User: How does this nanobody sit on its target, the ESCRT-II subunit VPS25 from Chlamydomonadales?

Target: MDKGKTKCLVYWKRVDEWAAVVTEFVRTYGLSDSVMTVDELSSGDDVRGTDLYGLHAEVLTRALKLLEAQGKVRTFKGATPEELGVKFI

Starting nanobody: DVQLVESGGGSVQAGGSLRLSCAASGKTLSDFVIGWFRQAPGKEREGVAAGLVSRSLIYYADSVKGRFTVSLDNAENTVYLQMNSLKPEDTALYYCAAYEYKRGGGWKESNFAYWGQGTQVTVSS

This is the structural model for those sequences.
């Protein structure tokens, strides 16, 4: 990573900005009405080369919770608190 | 290859319960996405529930949430759909389906590679 460049700042966003990135990803990949895990959304094959790739799960989860409050997604839990799924509406 | 066989369908009065079974052979289901789908006469097939059952990470359609529960018996390599508080609109041919989990693409009906033949559920008013 180039030091002194703004590359790190490109990936640093407020939670509402991350929510917008997720929304754009869903539209771009035609994922309306689909279900994914948070792990897939941060490290799956579809997110390679996007701003979502490698995003910390806590940040992604906060963005998804904002979208859920807006009625745009629905989250659900698995066996552990870290296992989270998302349904895109 | 994986073979799926559904059983447990039948007729029941509204408000009743049924438990469907989906016995798998060929491979264990622990690394599979499992789905339950249903098709009523004259309607398109719709997803009822889908997920990584070994991780208890299961999405339910709104029409069945709170009434239907999916579980896995690893020893019997069998997935169950417990259906409670059944309604006439739950009447359909119910299918178990599976595919080997891979990361990406979502849990869409078109991803499911293995399908059972279905078991009929009929709910009388």
């Amino acid at each position: 990573m180039d030091k002194g460049k703004t590359k790190c700042l490109v990936y640093w966003k407020r939670v509402d900005e991350w929510a917008a990135v997720v929304t754009e990803f869903v539209r771009t990949y035609g994922l309306s009405d689909s279900v994914m895990t948070v792990d897939e959304l941060s490290s799956g094959d579809d997110v390679r080369g996007t701003d979502l790739y490698g995003l910390h799960a806590e940040v992604l989860t906060r963005a998804l919770k904002l979208l859920e409050a807006q009625g745009k997604v629905r989250t659900f839990k698995g066996a552990t608190p870290e296992e989270l799924g998302v349904k895109f509406i | 290859d994986v073979q799926l066989v559904e059983s447990g369908g039948g007729s029941v009065q509204a408000g009743g319960s049924l438990r469907l079974s989906c016995a798998a052979s060929g491979k264990t289901l622990s690394d599979f996405v499992i789905g339950w789908f249903r098709q009523a006469p004259g309607k398109e097939r719709e997803g009822v529930a889908a997920g990584l059952v070994s991780r208890s990470l299961i999405y339910y359609a709104d029409s069945v949430k709170g009434r239907f529960t999916v579980s896995l018996d690893n020893a019997e390599n069998t997935v169950y759909l417990q259906m409670n508080s059944l309604k006439p609109e739950d009447t359909a041919l119910y299918y178990c389906a599976a595919y080997e989990y891979k990361r990406g693409g979502g849990w869409k009906e078109s991803n499911f590679a293995y399908w059972g033949q279905g078991t009929q559920v009929t709910v009388s008013s």

Model: Every structure and outcome here comes from prediction, not laboratory measurement. Numbering is sequential along each chain.

In the binder's CDR2, L57 and Y59 rest around target F76, and R55 pairs with target E83. Framework D62 forms a salt bridge with target R74. In CDR3, W107 lies along the target's V35 strand, while Y101 and R103 reach target E40 and D39.

User: What does R103->K + G106->L + W107->F do?

Model: R103 bonds to target D39 and S43, G106 skims S34 through M36, and W107 covers V35 and T37. The mutant ranks worse. It cannot be placed reliably, so no single mutation can be blamed.

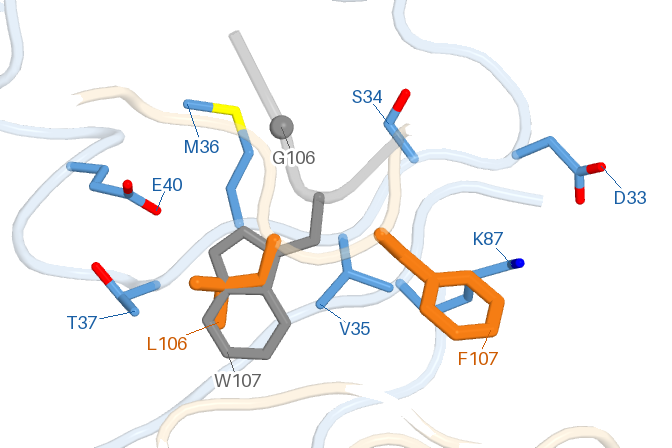
W107->F and G106->L, overlaid on the earlier pose near target S34 through T37, with old side chains gray, new ones orange and target residues blue. Here and below, any dashes link polar atoms that lie close in one sampled model; only those that persist from model to model count as bonds in the text.

User: And S56->A?

Model: S56, in CDR2, leans on target A79. The mutation is predicted to be tolerated, though it is not kept. Alanine makes the same contact, suggesting the hydroxyl is dispensable.

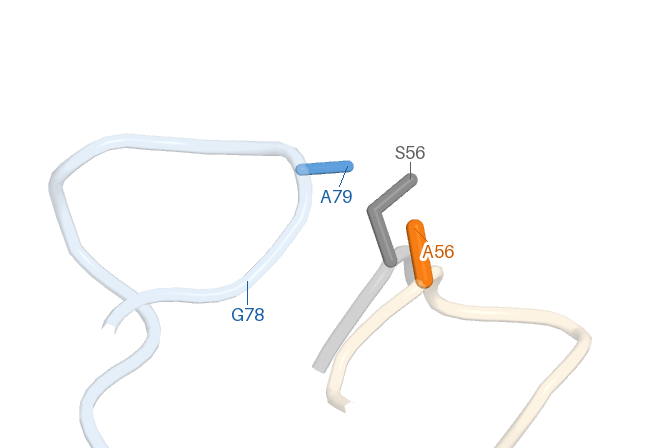
S56->A beside target G78 and A79.

User: How about L57->Y + I58->M + R103->T?

Model: L57 nestles among target T37, F76, K77, G78 and L84, I58 grazes F76, and R103 holds D39. Predicted affinity decreases, and no dependable pose emerges. Tyrosine may crowd the leucine's site, and threonine cannot form a salt bridge.

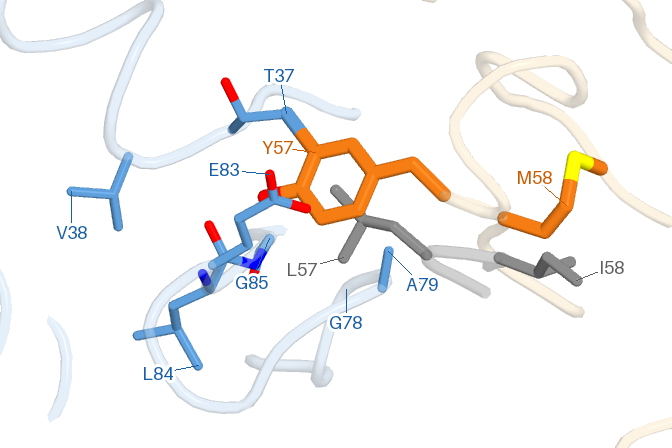
L57->Y and I58->M near target T37, G78 and L84.

User: What about K102->R?

Model: K102, in CDR3, only brushes target E40. This mutant ranks better and becomes the running best. Arginine also just brushes E40, and binder R55 loses its salt bridge, so the contacts do not explain the gain.

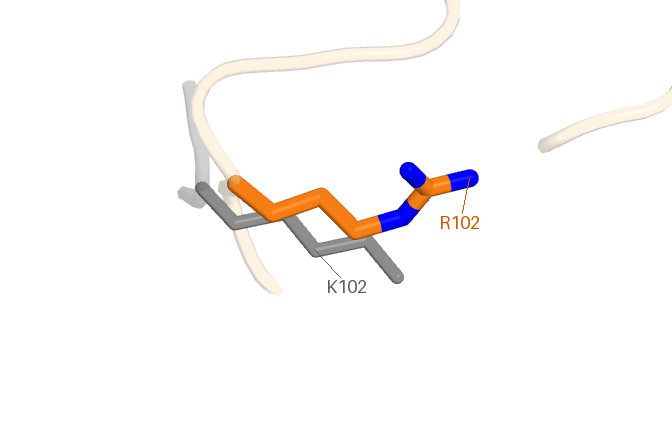
K102->R, with no target residue close enough to draw.

User: With R102 in place, what does I58->V do?

Model: I58 sits at the fringe of target F76. Predicted affinity is essentially unchanged, and the running best stands. Valine keeps that faint contact, so the extra carbon probably contributes little.

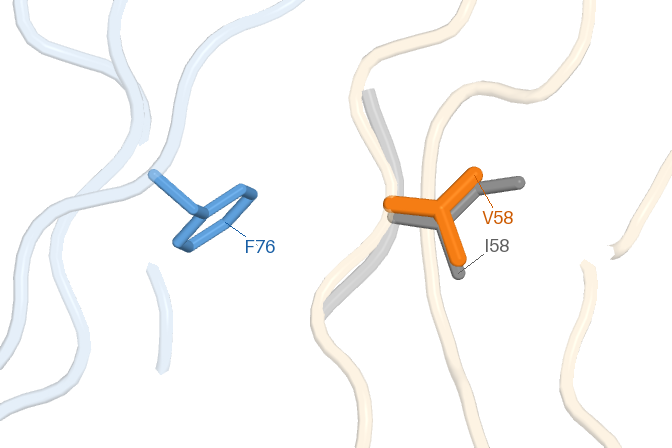
I58->V beside target F76.

User: And S56->A + I58->V + E109->I?

Model: S56 meets target A79, I58 grazes F76, and E109 has no lasting partner. The combination is predicted to be damaging. Contacts at these positions stay the same, although binder R103 loses a backbone hydrogen bond to target D45. The cause is unclear.

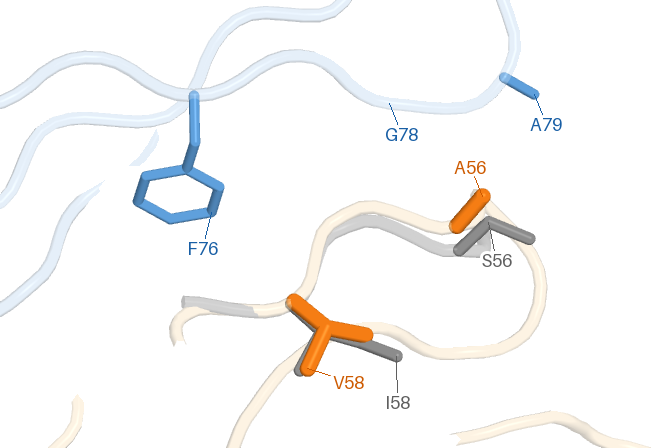
S56->A and I58->V near target F76, G78 and A79.

User: What about S56->A alone, now alongside R102?

Model: The serine rests against target A79. The mutant ranks about level and is not carried forward. Alanine preserves the contact, so either small residue seems to fit.

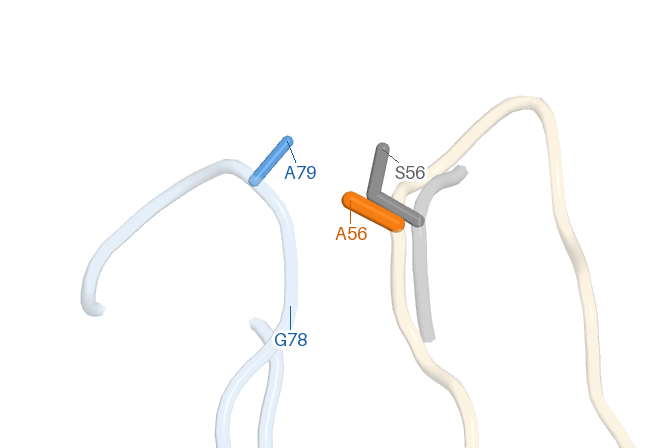
S56->A next to target G78 and A79.

User: What happens with R103->S?

Model: R103 forms a salt bridge with target D39, hydrogen-bonds to S43 and the D45 backbone, and lies against G44. Predicted affinity decreases. Serine merely skims target E40, G44 and D45. This isolated change suggests that the acidic patch favors arginine's reach and positive charge.

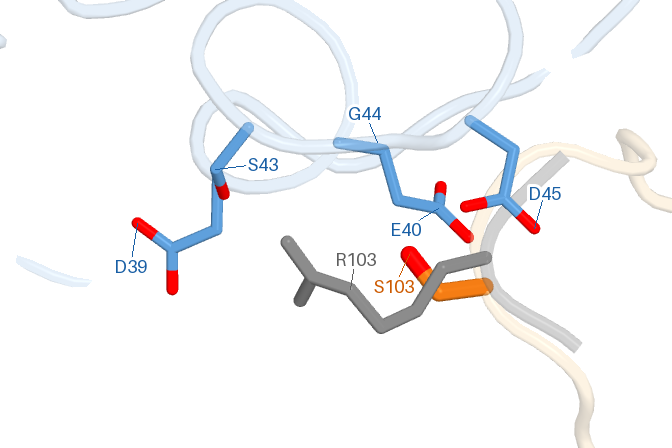
R103->S among target D39, E40, S43, G44 and D45.

User: And Y59->W + G104->Q + G106->S?

Model: Y59 contacts target V35, F76 and K87 and hydrogen-bonds to R74. G104 lightly touches target D45 and D46, and G106 skims the S34 strand. The mutant ranks worse. Tryptophan keeps the packing but loses the R74 bond, while S106 gains a bond to target S34. The missing tyrosine hydroxyl or a stiffer CDR3 could be responsible.

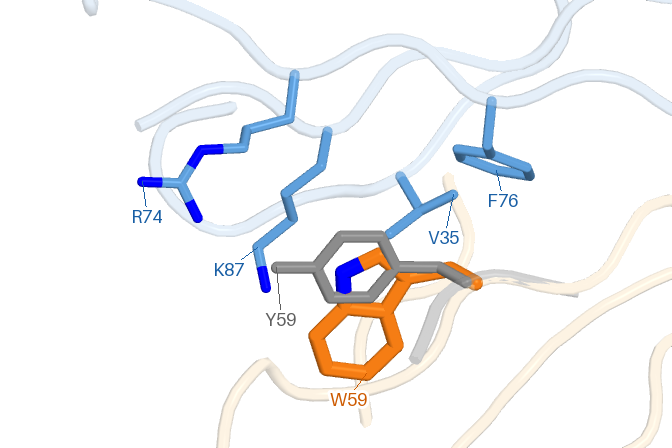
Y59->W among target V35, R74, F76 and K87.

User: How does Y59->N + R103->I + G105->F fare?

Model: Y59 lies against target F76, R103 pairs with D39, and the G105 backbone bonds to D46. Predicted affinity decreases sharply. The placement is too uncertain to read contacts, but removing an aromatic ring, a charge and a flexible glycine plausibly weakens both loops' hold.

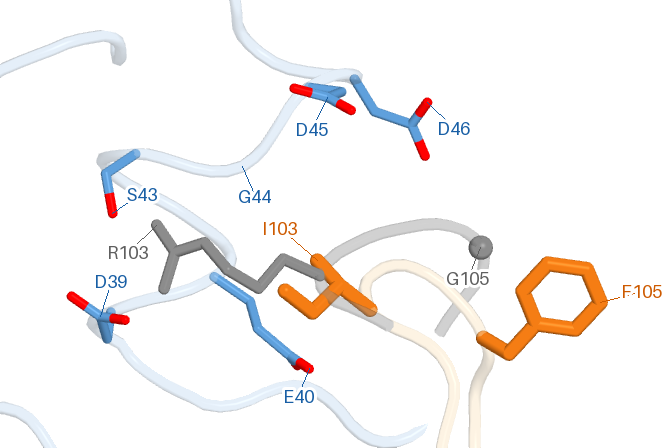
R103->I and G105->F near target D39, S43, D45 and D46.

User: What about S56->A + I58->V + Y99->K?

Model: S56 touches target A79, I58 grazes F76, and Y99 makes no consistent contact. Predicted affinity increases, and all three mutations join the running best.

A56 and V58 keep the same contacts, while K99 just reaches target E40. CDR3 rearranges its bonds: R102 now holds target D39 and S43, R103 pairs with D45, and Y101 bonds to T37 in place of E40. Extra positive charge near these acids may help, though Y99->K is not tested alone.

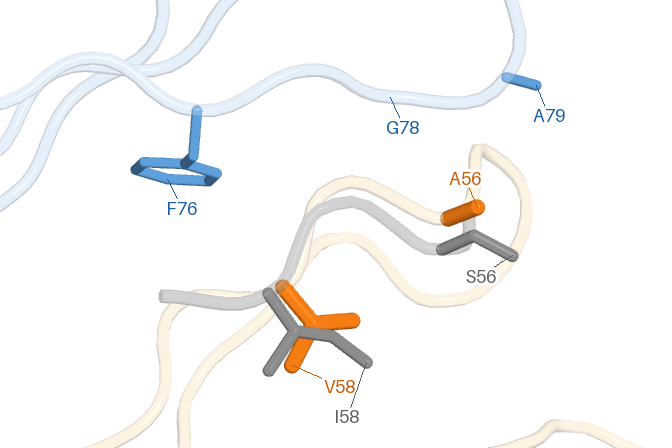
S56->A and I58->V beside target F76, G78 and A79.

User: From there, what does A56->L + V58->T + W107->M do?

Model: A56 and V58 border target A79 and F76. W107 covers V35 and T37 and hydrogen-bonds to S34, V35 and E40. This set is predicted to be damaging. L56 and T58 preserve their contacts, but methionine retains only those with target V35. Losing the broad indole ring and its hydrogen-bond donor is the likeliest cause.

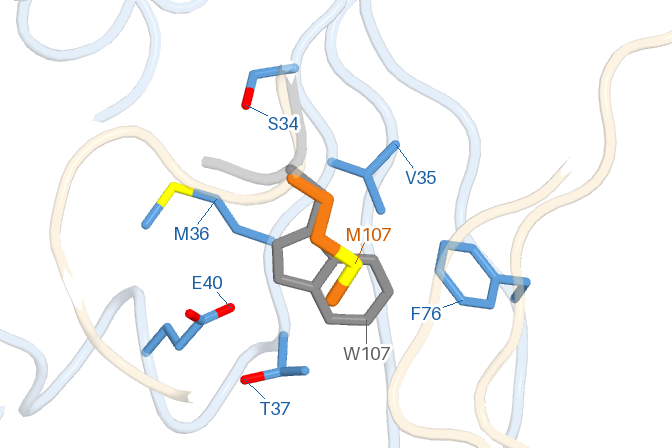
W107->M near target S34, V35, T37 and E40.

User: And T28->S + E109->I + A113->D?

Model: None of these binder residues steadily contacts the target. The mutations are predicted to be tolerated but are not kept. Their replacements also stay clear, so E109->I is evidently not harmful in every setting.

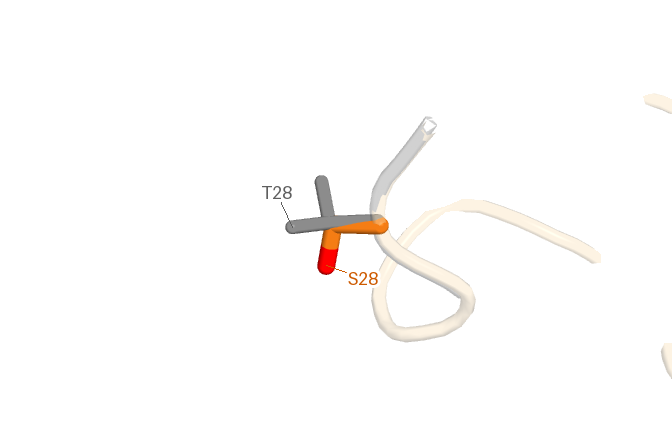
T28->S, with no target residue near enough to show.

User: How about V53->T + S110->E + A113->D?

Model: These binder positions also lack stable target partners. The ranking holds about even, leaving the running best in place. The new residues make no lasting contacts, which probably explains why added acids are acceptable here.

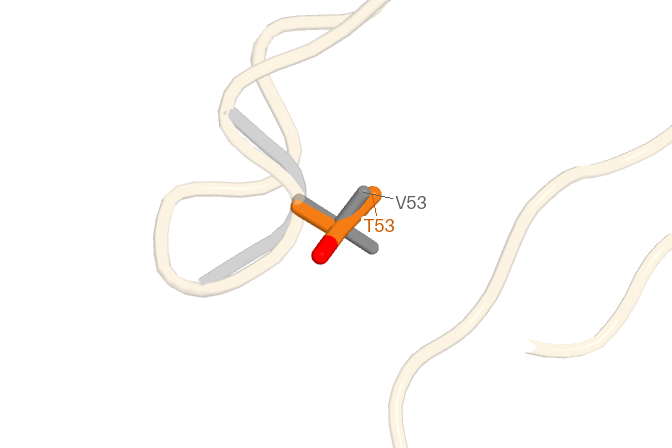
V53->T, with no target residue within drawing range.

User: What does Y59->N + K99->E + G106->T do?

Model: Y59 spans target V35, R74, F76 and K87, K99 brushes E40, and G106 skims the S34 strand. The mutant ranks far worse. Asparagine still bonds to target R74 but loses V35, E99 loses touch with E40, and T106 presses on S34 and M36. Reduced packing, charge repulsion and a constrained loop could each contribute.

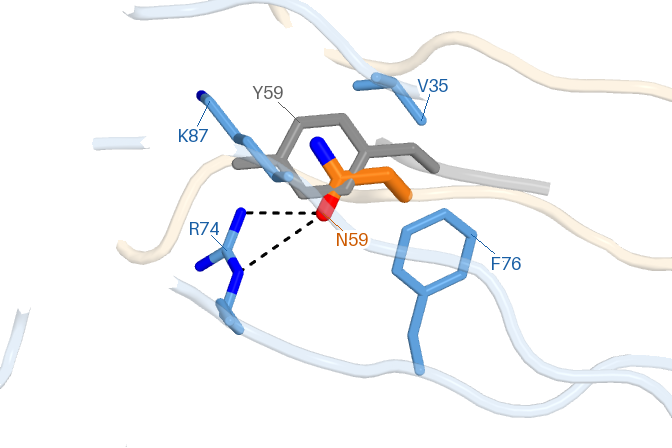
Y59->N among target V35, R74, F76 and K87.

User: And R55->W + Y101->F + R102->K?

Model: R55 contacts target E83 and the A79 backbone, Y101 hydrogen-bonds to T37 and D39, and R102 engages D39, E40, S43 and D45. Predicted affinity decreases. W55 keeps the same contacts, but F101 loses both hydrogen bonds. K102 retains the salt bridge yet loses the bond to the target's S43 backbone. The thinner polar network probably matters.

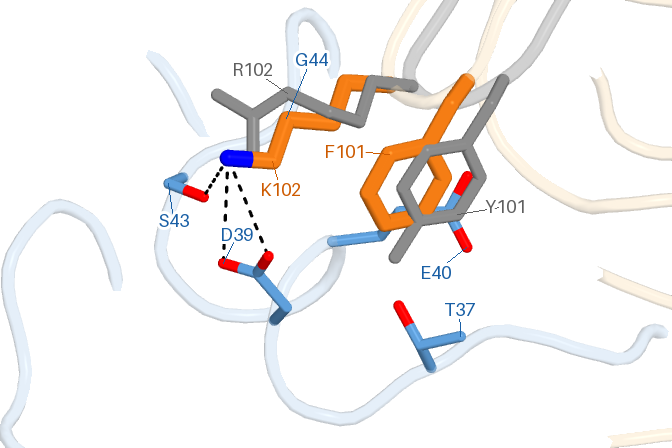
R102->K and Y101->F near target T37, D39, E40 and S43.

User: What about R55->I + Y59->S + G106->D?

Model: R55 meets target A79 and E83, Y59 bridges V35, R74, F76 and K87, and G106 lies lightly by S34 and D46. The combination is predicted to be severely damaging. I55 preserves its contacts, whereas S59 loses target R74 and K87. D106 bonds to target S34 but brings negative charge toward an acidic region. Either of those two changes could underlie the drop.

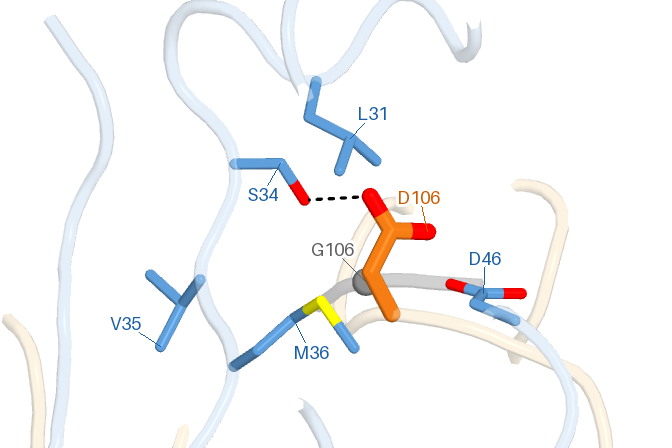
G106->D among target L31, S34, M36 and D46.

User: Which design is best overall?

Model: The one carrying S56->A + I58->V + Y99->K + K102->R. It ranks far better than the start, with a moderately confident predicted interface.

Its sequence: DVQLVESGGGSVQAGGSLRLSCAASGKTLSDFVIGWFRQAPGKEREGVAAGLVSRALVYYADSVKGRFTVSLDNAENTVYLQMNSLKPEDTALYYCAAKEYRRGGGWKESNFAYWGQGTQVTVSS

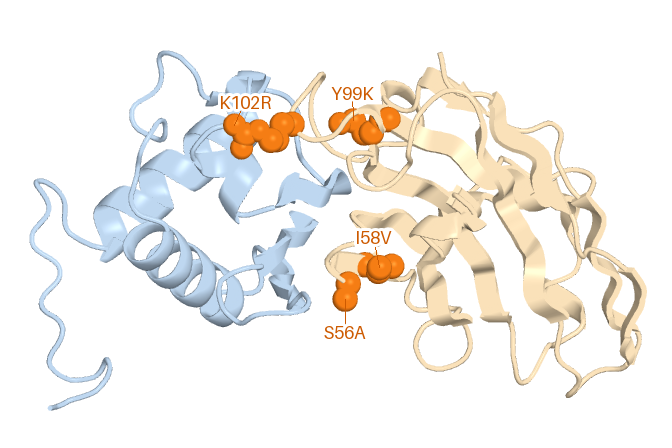
The whole final complex, with the target pale blue, the binder pale orange and changed side chains as orange spheres.

User: What does this target want from a binder?

Model: The predictions favor positive charge and hydrogen-bond donors facing target D39, E40, S43 and D45. Arginines at binder positions 102 and 103 have the most direct support, from single mutations. Y101 adds hydrogen bonds, and K99 may help nearby.

They also favor broad side chains over the target's strands: W107 on V35 and T37, L57 against F76 and L84, and Y59 across V35, F76 and K87, bonding to R74. The evidence here comes from combined mutations, as does the case for keeping glycines at 104 through 106. Binder position 56 accepts serine or alanine, 58 accepts isoleucine or valine, and several noncontacting positions tolerate change.

The changes to avoid are shortening R103 and, less certainly, replacing W107, crowding the glycine stretch or putting acids against the target's acidic patch. Shrinking Y59 deserves particular caution, since it features in every large predicted loss.